Interviewer: The target is a UspA-domain universal stress protein from Alteromonadales: MSLKHILMPVDLAFNELVEREVSMALKLLDDDGVIDILFVDDTASHRRMAITAVSDRLTEKHSATELAVQAMFDAIIPKWNRGRCIIRHGAVSDEVVAQAKKSNADAIVMASAKPKFRSYLLGSNAAKIVRHAHCSVFVVR

The starting binder is a nanobody: QLQLVESGGGLVQAGGSMRLSCAASRNVQFYLMGWHRQAPGKQRELVAKILVLLTDYADSVKGRFTISRDNTKNTVYLQMNSLKVEDTAVYYCAASRDKRNFDYWGQGTQVTVSS

Structure prediction before any mutation:
């Protein structure tokens, strides 16, 4: 399998799945391939293009989120495999599918579900992404 | 910036086992980590490497050596079993974050395998 471009949706919390996700992506990726990470901020205030007027508090939260996502990217992806660090606003599954298509990703590597659910079930976002993605989806348990 | 300190080397009889440790001065969970060795008069060679959960080994040590990591202790290990006289060398811990080549090196620990 020759994969040059993997999209990896991430959560900001380092959890037990991060090592497995990164390892799966690196194992699948060609030596000269890149991994993009994608964080989707799904707060209701941003999903419907009904953005309120910019405020100092909203600006501060966006800056903190951008710094956290960038720090995660720099921490978990080897520099020689780094693609883009991407932040989107909206519904998680919609934004992941849209970004994979926009970037022409060869595959998506993602976590299955939140650890609180039964391990044999896919979370609703993972199930939607598997159904609608244009490319292969590898779901890490 | 990153410091690596090896320990656990020494003298061991052929067929024996030994575990080397590499203590890192900071979290190396997502670093490329490796063990290299250099026998007298020979070039330094990669023995084992680990990147996150992915491991790789030199053919000469496959099945006998195991690289592992304990992230709570910032420590990388090399478990060496079924040791042979030709495994005699100085063993070096190495790390890289920014390049595929190793940038950070420990001082080395001597392993001597006697027949």
């Amino acid at each position: 399998m020759s994969l040059k471009h993997i999209l990896m949706p991430v959560d900001l919390a380092f959890n037990e799945l991060v090592e497995r996700e990164v390892s799966m992506a690196l194992k699948l990726l060609d030596d000269d391939g890149v991994i993009d990470i994608l964080f989707v901020d799904d707060t209701a205030s941003h999903r419907r293009m009904a953005i309120t007027a910019v405020s100092d508090r909203l600006t501060e939260k966006h800056s903190a989120t951008e710094l956290a996502v960038q720090a995660m990217f720099d921490a978990i992806i080897p520099k020689w495999n780094r693609g883009r660090c991407i932040i989107r606003h909206g519904a998680v599954s919609d934004e992941v599918v849209a970004q994979a298509k926009k970037s022409n990703a060869d595959a998506i590597v993602m976590a299955s579900a939140k650890p609180k659910f039964r391990s044999y079930l896919l979370g609703s976002n993972a199930a939607k992404i598997v159904r609608h993605a244009h490319c292969s989806v590898f779901v890490v348990r | 910036q990153l410091q690596l300190v090896e320990s656990g080397g020494g003298l061991v009889q052929a067929g024996g086992s030994m575990r080397l440790s590499c203590a890192a001065s900071r979290n190396v969970q997502f670093y490329l980590m490796g063990w290299h060795r250099q026998a007298p008069g020979k070039q330094r060679e990669l023995v084992a490497k680990i990147l996150v959960l992915l491991t790789d080994y030199a053919d000469s040590v496959k099945g006998r050596f195991t690289i592992s990591r304990d992230n709570t202790k910032n420590t990388v290990y090399l478990q060496m079993n079924s040791l042979k006289v030709e495994d005699t060398a100085v063993y070096y811990c190495a790390a890289s974050r920014d390049k595929r080549n190793f940038d950070y090196w420990g001082q080395g620990t001597q392993v001597t395998v006697s027949s």

Where do they meet?

Designer: Mainly along two helical stretches of the target, Val18 to Lys27 and Ala75 to Asn81, with loop residues Asp31 and Pro78 also involved. The binder's CDR1 spans both stretches, CDR2 lies mostly on the first and CDR3 mostly on the second, while framework Arg69 forms a salt bridge with target Glu19. Numbering is sequential along each chain, with no antibody scheme. Every structure and binding outcome here is computed rather than measured.

Interviewer: Each step is compared with the reference, the best design so far. For predicted binding, is p.Phe30Leu + p.Leu51Gly an upgrade or a downgrade?

Designer: A large downgrade. Binder Phe30 rests against target Val18, Glu19, Ala75 and Ile76, and binder Leu51 against target Leu26 and Pro78. The variant has no reliable pose. Both edits remove hydrophobic bulk, a plausible cause, but their effects can't be separated.

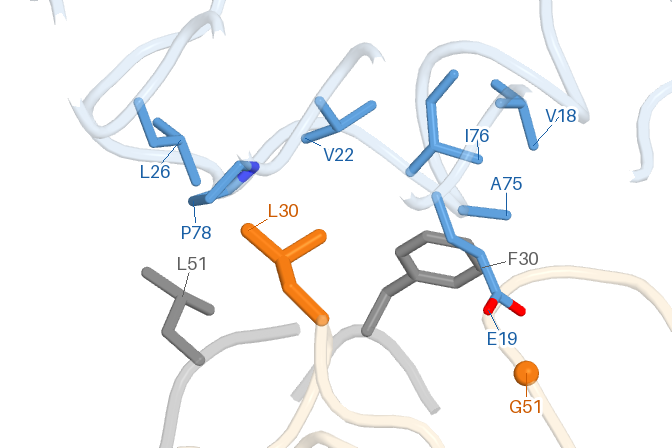
The p.Phe30Leu + p.Leu51Gly edits, with old side chains gray, new ones orange, and target residues including Val18, Leu26, Ile76 and Pro78 blue. These views use one predicted model apiece and draw its polar contacts as dashes; some don't hold up in repeat predictions, and the text doesn't count them.

Interviewer: What is the expected affinity change for p.Leu54Ala?

Designer: A large decrease. The leucine lies across target Ser23, Leu26 and Lys27. Alanine's lone methyl group probably can't cover that surface, though the variant's placement is too uncertain to confirm it.

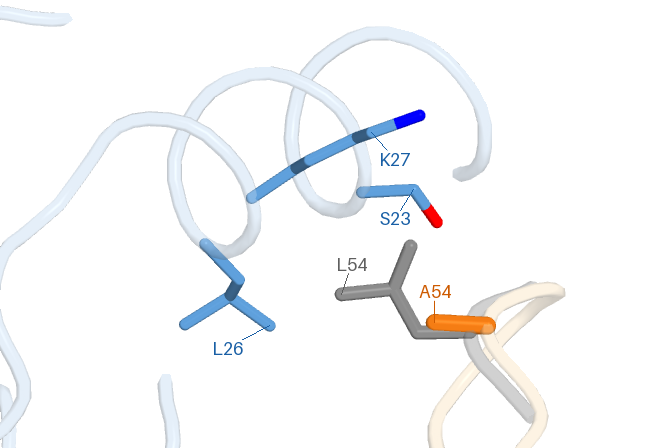
The p.Leu54Ala edit, overlaid on the reference pose beside target Ser23, Leu26 and Lys27.

Interviewer: Is p.Ser96Ala + p.Arg100Gly favourable or unfavourable for modelled binding?

Designer: Strongly unfavourable. Binder Ser96 only grazes target Trp80, whereas binder Arg100 leans on that ring and hydrogen-bonds to the backbone of target Asp31. No dependable pose emerges afterwards. Losing the arginine seems the likelier cause, since glycine has no side chain to do either job, but this step doesn't isolate it.

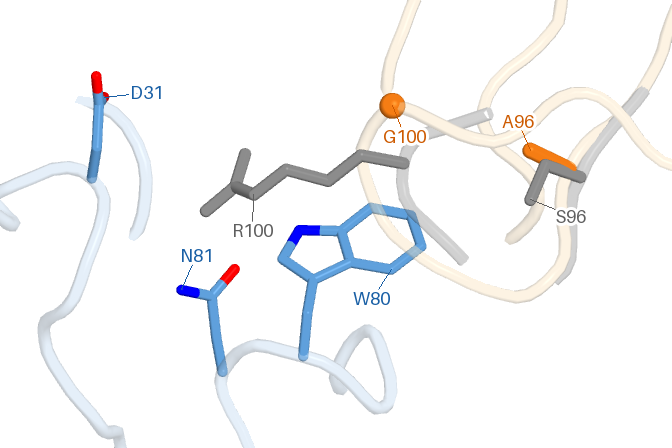
The p.Ser96Ala + p.Arg100Gly edits, overlaid on the reference pose beside target Asp31, Trp80 and Asn81.

Interviewer: Is predicted binding lost with p.Val52Thr?

Designer: No, it's gained, and this becomes the reference. Valine touches target Glu19, while threonine sits against target Val22 and Ser23 and hydrogen-bonds to the serine. Binder Phe30 also picks up target Val22. Threonine keeps valine's branched shape but trades a methyl for a hydroxyl, which appears to suit this partly polar spot.

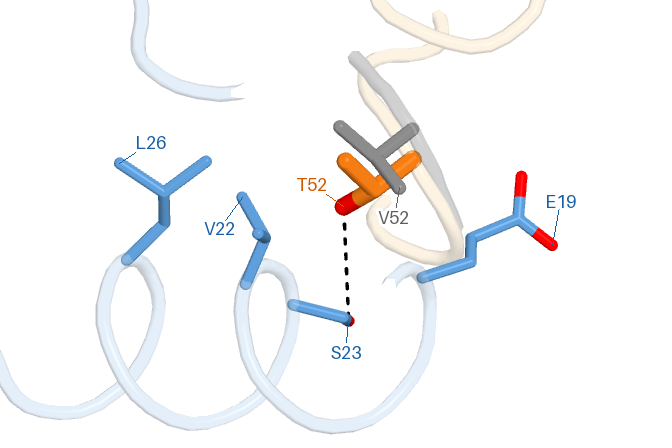
The p.Val52Thr edit with target Glu19, Val22, Ser23 and Leu26.

Interviewer: Is p.Leu32Phe + p.Thr52Asn a predicted upgrade or downgrade?

Designer: A steep downgrade. Binder Leu32 contacts target Trp80, and binder Thr52 supplies the new bond to target Ser23. The variant can't be placed with confidence. Phenylalanine might crowd the tryptophan, or asparagine might lack threonine's fit, or both.

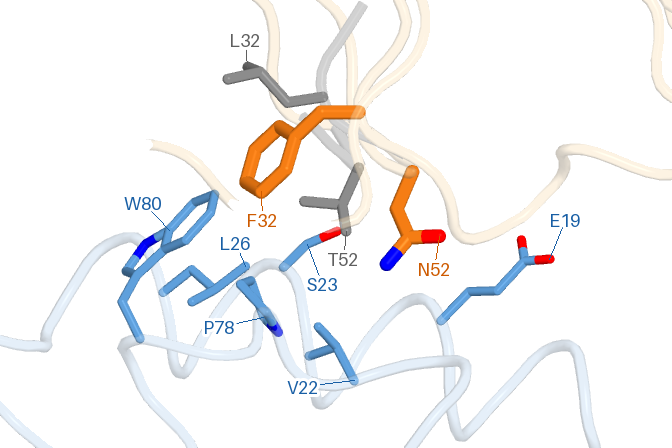
The p.Leu32Phe + p.Thr52Asn edits with target residues including Val22, Ser23 and Trp80.

Interviewer: What affinity change is expected from p.Leu53Tyr + p.Ser96Val?

Designer: A sharp decrease. Binder Leu53 lies along target Glu19, Arg20 and Ser23, and binder Ser96 is at the edge of target Trp80. Both replacements are bulkier, so crowding is possible, but there is no trustworthy pose to show where.

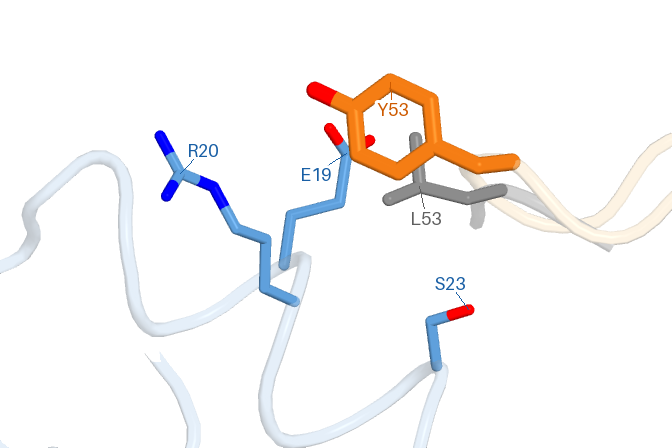
The p.Leu53Tyr edit, overlaid on the reference pose beside target Glu19, Arg20 and Ser23.

Interviewer: Is p.Arg97Glu computed to be favourable or unfavourable?

Designer: Very unfavourable. The arginine sits near the like charge of target Arg82, so a reversal might look helpful. However, it also touches target Ala75 and hydrogen-bonds to the target backbone at Asp74 and Ala75. Glutamate can't donate such bonds and may repel Asp74, though the variant gives no firm pose to check.

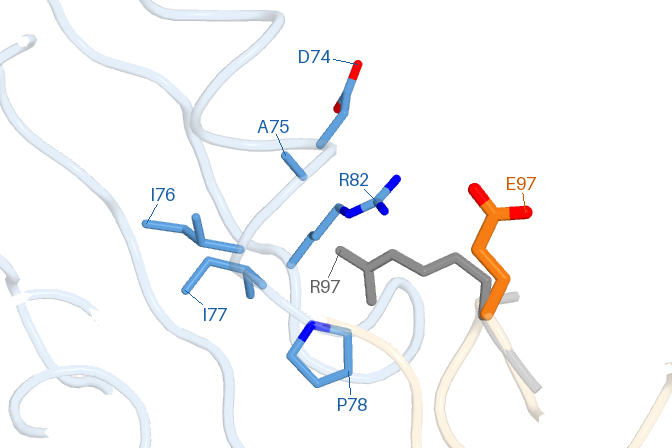
The p.Arg97Glu edit, overlaid on the reference pose beside target residues including Asp74, Ala75 and Arg82.

Interviewer: Is modelled binding lost with p.Leu54Asn?

Designer: No, it's gained, and the edit joins Thr52 in the reference. Leucine's contacts with target Leu26 and Lys27 give way to an asparagine nestled against target Ser23, hydrogen-bonding to both its backbone and its side chain. Binder Thr52 loses its own bond to that serine. The compact amide, both a donor and an acceptor, seems to more than repay those losses.

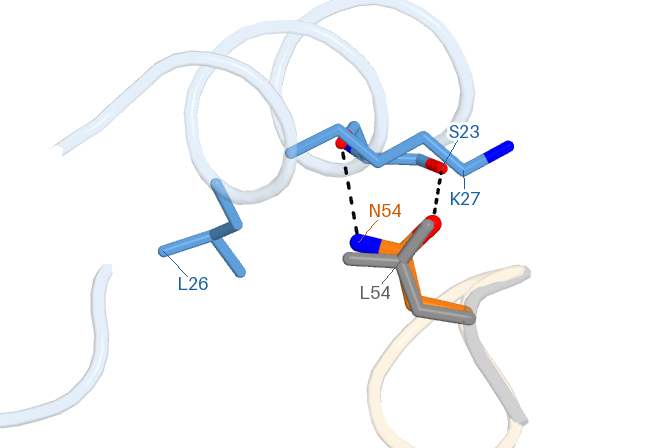
The p.Leu54Asn edit with target Ser23, Leu26 and Lys27.

Interviewer: On this reference, is p.Arg97Glu a predicted upgrade or downgrade?

Designer: Again a large downgrade. The arginine still bonds to the backbone of target Asp74 and Ala75, and the glutamate variant again has no convincing placement. The gain in CDR2 evidently doesn't compensate.

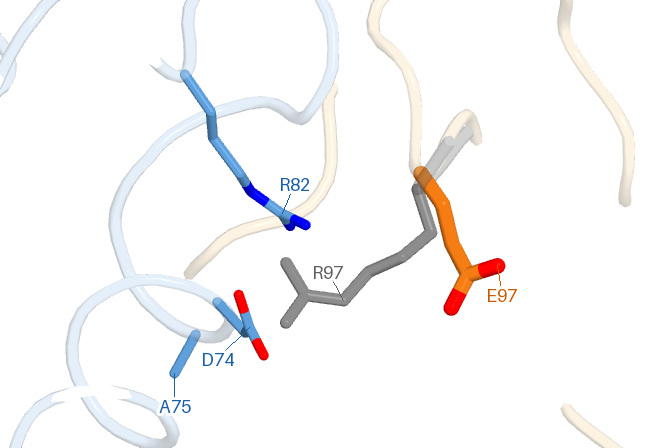
The p.Arg97Glu edit, overlaid on the reference pose beside target Asp74, Ala75 and Arg82.

Interviewer: What is the expected affinity change for p.Asn54Ile + p.Arg97Glu?

Designer: A large decrease, with the pose unresolved. Isoleucine's side chain can't reproduce asparagine's bonds to target Ser23, and the arginine that bonds to the target backbone is gone too. Since p.Arg97Glu does so poorly alone, this says little about isoleucine.

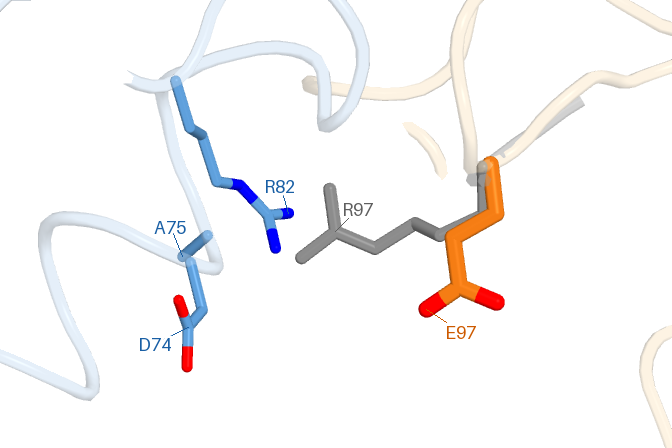
The p.Arg97Glu edit of this pair, overlaid on the reference pose beside target Asp74, Ala75 and Arg82.

Interviewer: Is p.Tyr31Thr + p.Ser96Ala favourable or unfavourable for predicted binding?

Designer: Favourable, and both edits enter the reference. Binder position 31 has no steady target contact before or after, while binder Ala96 settles against target Trp80, which serine only brushed. Meanwhile, binder Leu51 loses target Pro78, and binder Arg97 loses its bonds to the target backbone. A methyl plausibly suits the aromatic ring better than a hydroxyl, but neither edit can take sole credit.

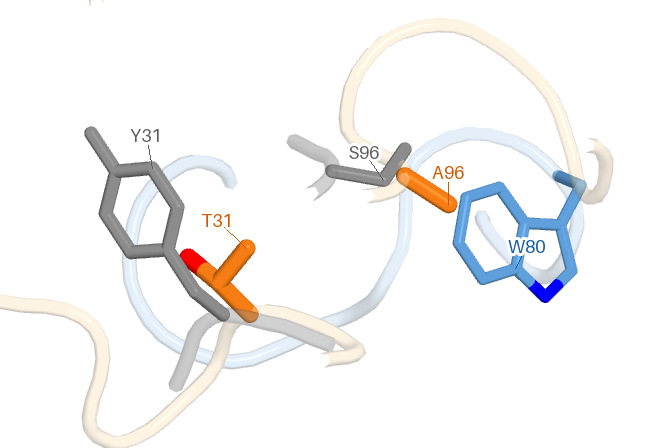
The p.Tyr31Thr + p.Ser96Ala edits with target Trp80.

Interviewer: Is predicted binding lost with p.Asn54His?

Designer: Yes, it declines steeply. Histidine keeps asparagine's packing and hydrogen bonds with target Ser23, and adds contact with target Lys27. The contacts don't explain the drop, so keeping those bonds is no guarantee.

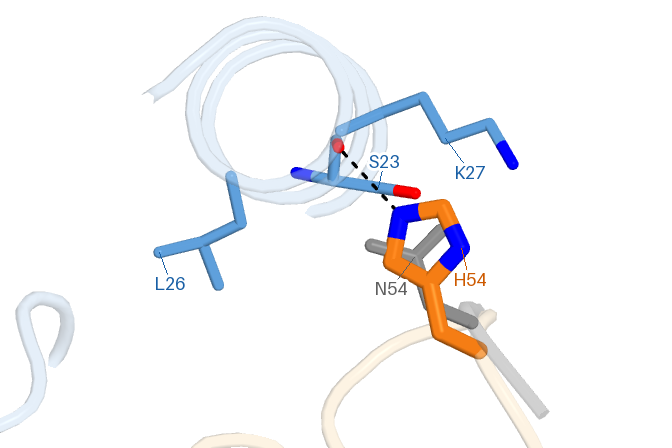
The p.Asn54His edit with target Ser23, Leu26 and Lys27.

Interviewer: For modelled binding, is p.Leu51Arg an upgrade or a downgrade?

Designer: A major downgrade. Arginine keeps leucine's contact with target Leu26 and reaches target Pro78, but binder Leu32 loses target Trp80. A long, charged side chain may fit poorly in this hydrophobic patch and disturb the neighbouring packing.

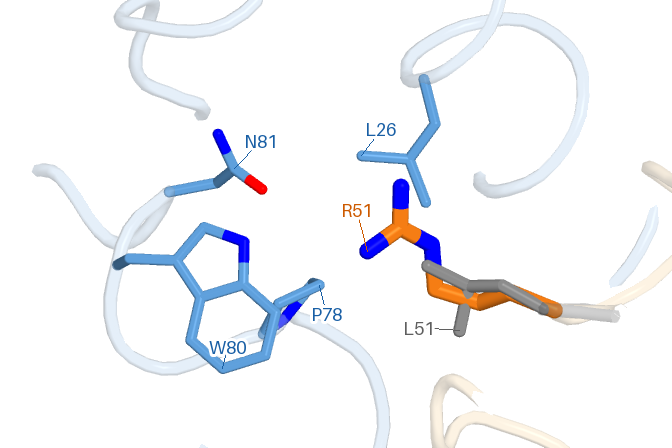
The p.Leu51Arg edit with target Leu26, Pro78, Trp80 and Asn81.

Interviewer: What affinity change is expected from p.Asn54Arg?

Designer: A large decrease. The hydrogen bonds to target Ser23 disappear, and arginine lies against target Lys27, bringing positive charges together. Repulsion and the lost bonds may both contribute. As histidine also fares badly, size could matter too.

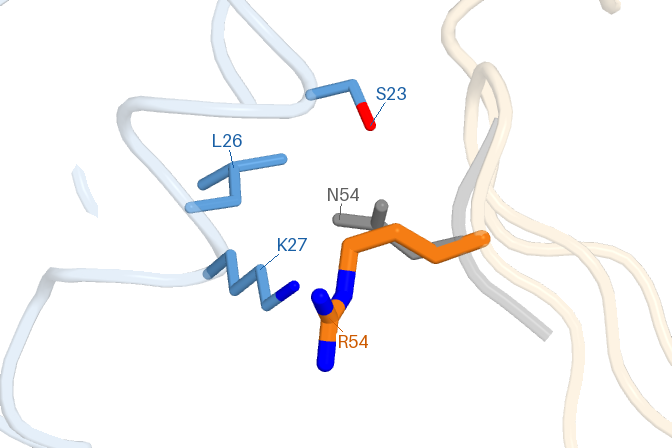
The p.Asn54Arg edit with target Ser23, Leu26 and Lys27.

Interviewer: Is p.Asp98Leu predicted to be favourable or unfavourable?

Designer: Strongly unfavourable. The aspartate only skims target Lys79 and Trp80, yet the leucine variant has no reliable pose. Such light contacts don't account for that, though the negative charge might complement the lysine or help shape CDR3.

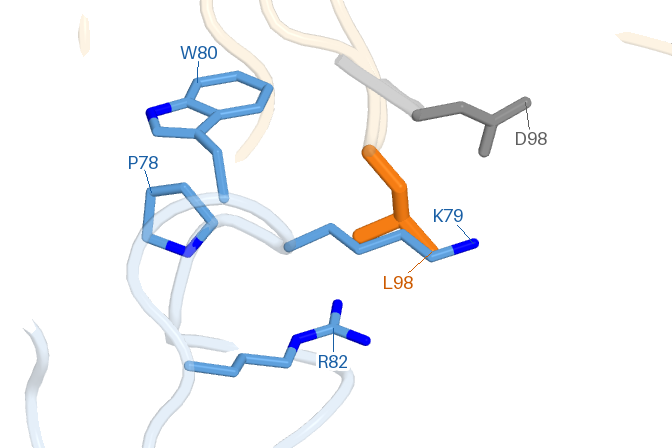
The p.Asp98Leu edit, overlaid on the reference pose beside target Pro78, Lys79, Trp80 and Arg82.

Interviewer: Which variant ranks best overall?

Designer: The one carrying p.Tyr31Thr + p.Val52Thr + p.Leu54Asn + p.Ser96Ala. Its predicted binding is far better than the starting design's, and its interface is modelled with confidence. Its sequence is: QLQLVESGGGLVQAGGSMRLSCAASRNVQFTLMGWHRQAPGKQRELVAKILTLNTDYADSVKGRFTISRDNTKNTVYLQMNSLKVEDTAVYYCAAARDKRNFDYWGQGTQVTVSS

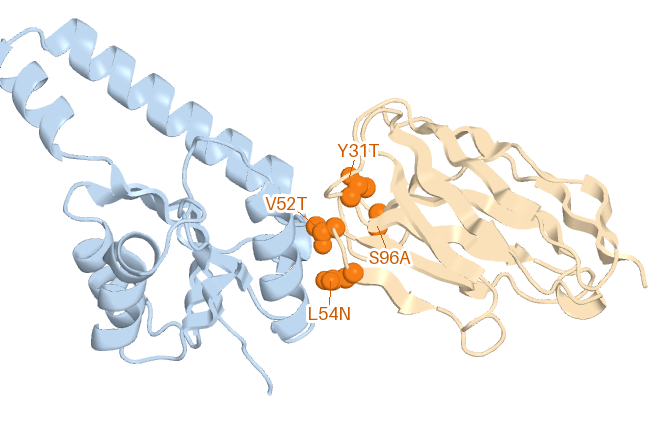
The whole final complex, with the target pale blue, the binder pale orange, and side chains that differ from the start as orange spheres.

Interviewer: What does this target want from a binder?

Designer: The predictions favour hydrophobic packing around a small polar centre. Binder Phe30 provides an aromatic bridge between the helical stretches, and leucines at binder positions 32, 51 and 53 meet target Trp80, Leu26 and the surface around Arg20, respectively. Near target Ser23, compact polar side chains do best: binder Thr52 and Asn54, each supported by a single edit.

Target Glu19 takes a hydrogen bond from binder Gln29 and a salt bridge from binder Arg69. Target Trp80 is also met by the binder's small Ala96, favoured together with Thr31, and by its Arg100, which bonds to the backbone of target Asp31.

On the binder, the predictions argue against alanine, histidine or arginine at 54, arginine at 51, glutamate at 97 and leucine at 98. Paired edits suggest, less directly, keeping the size of the packing side chains and retaining Arg100.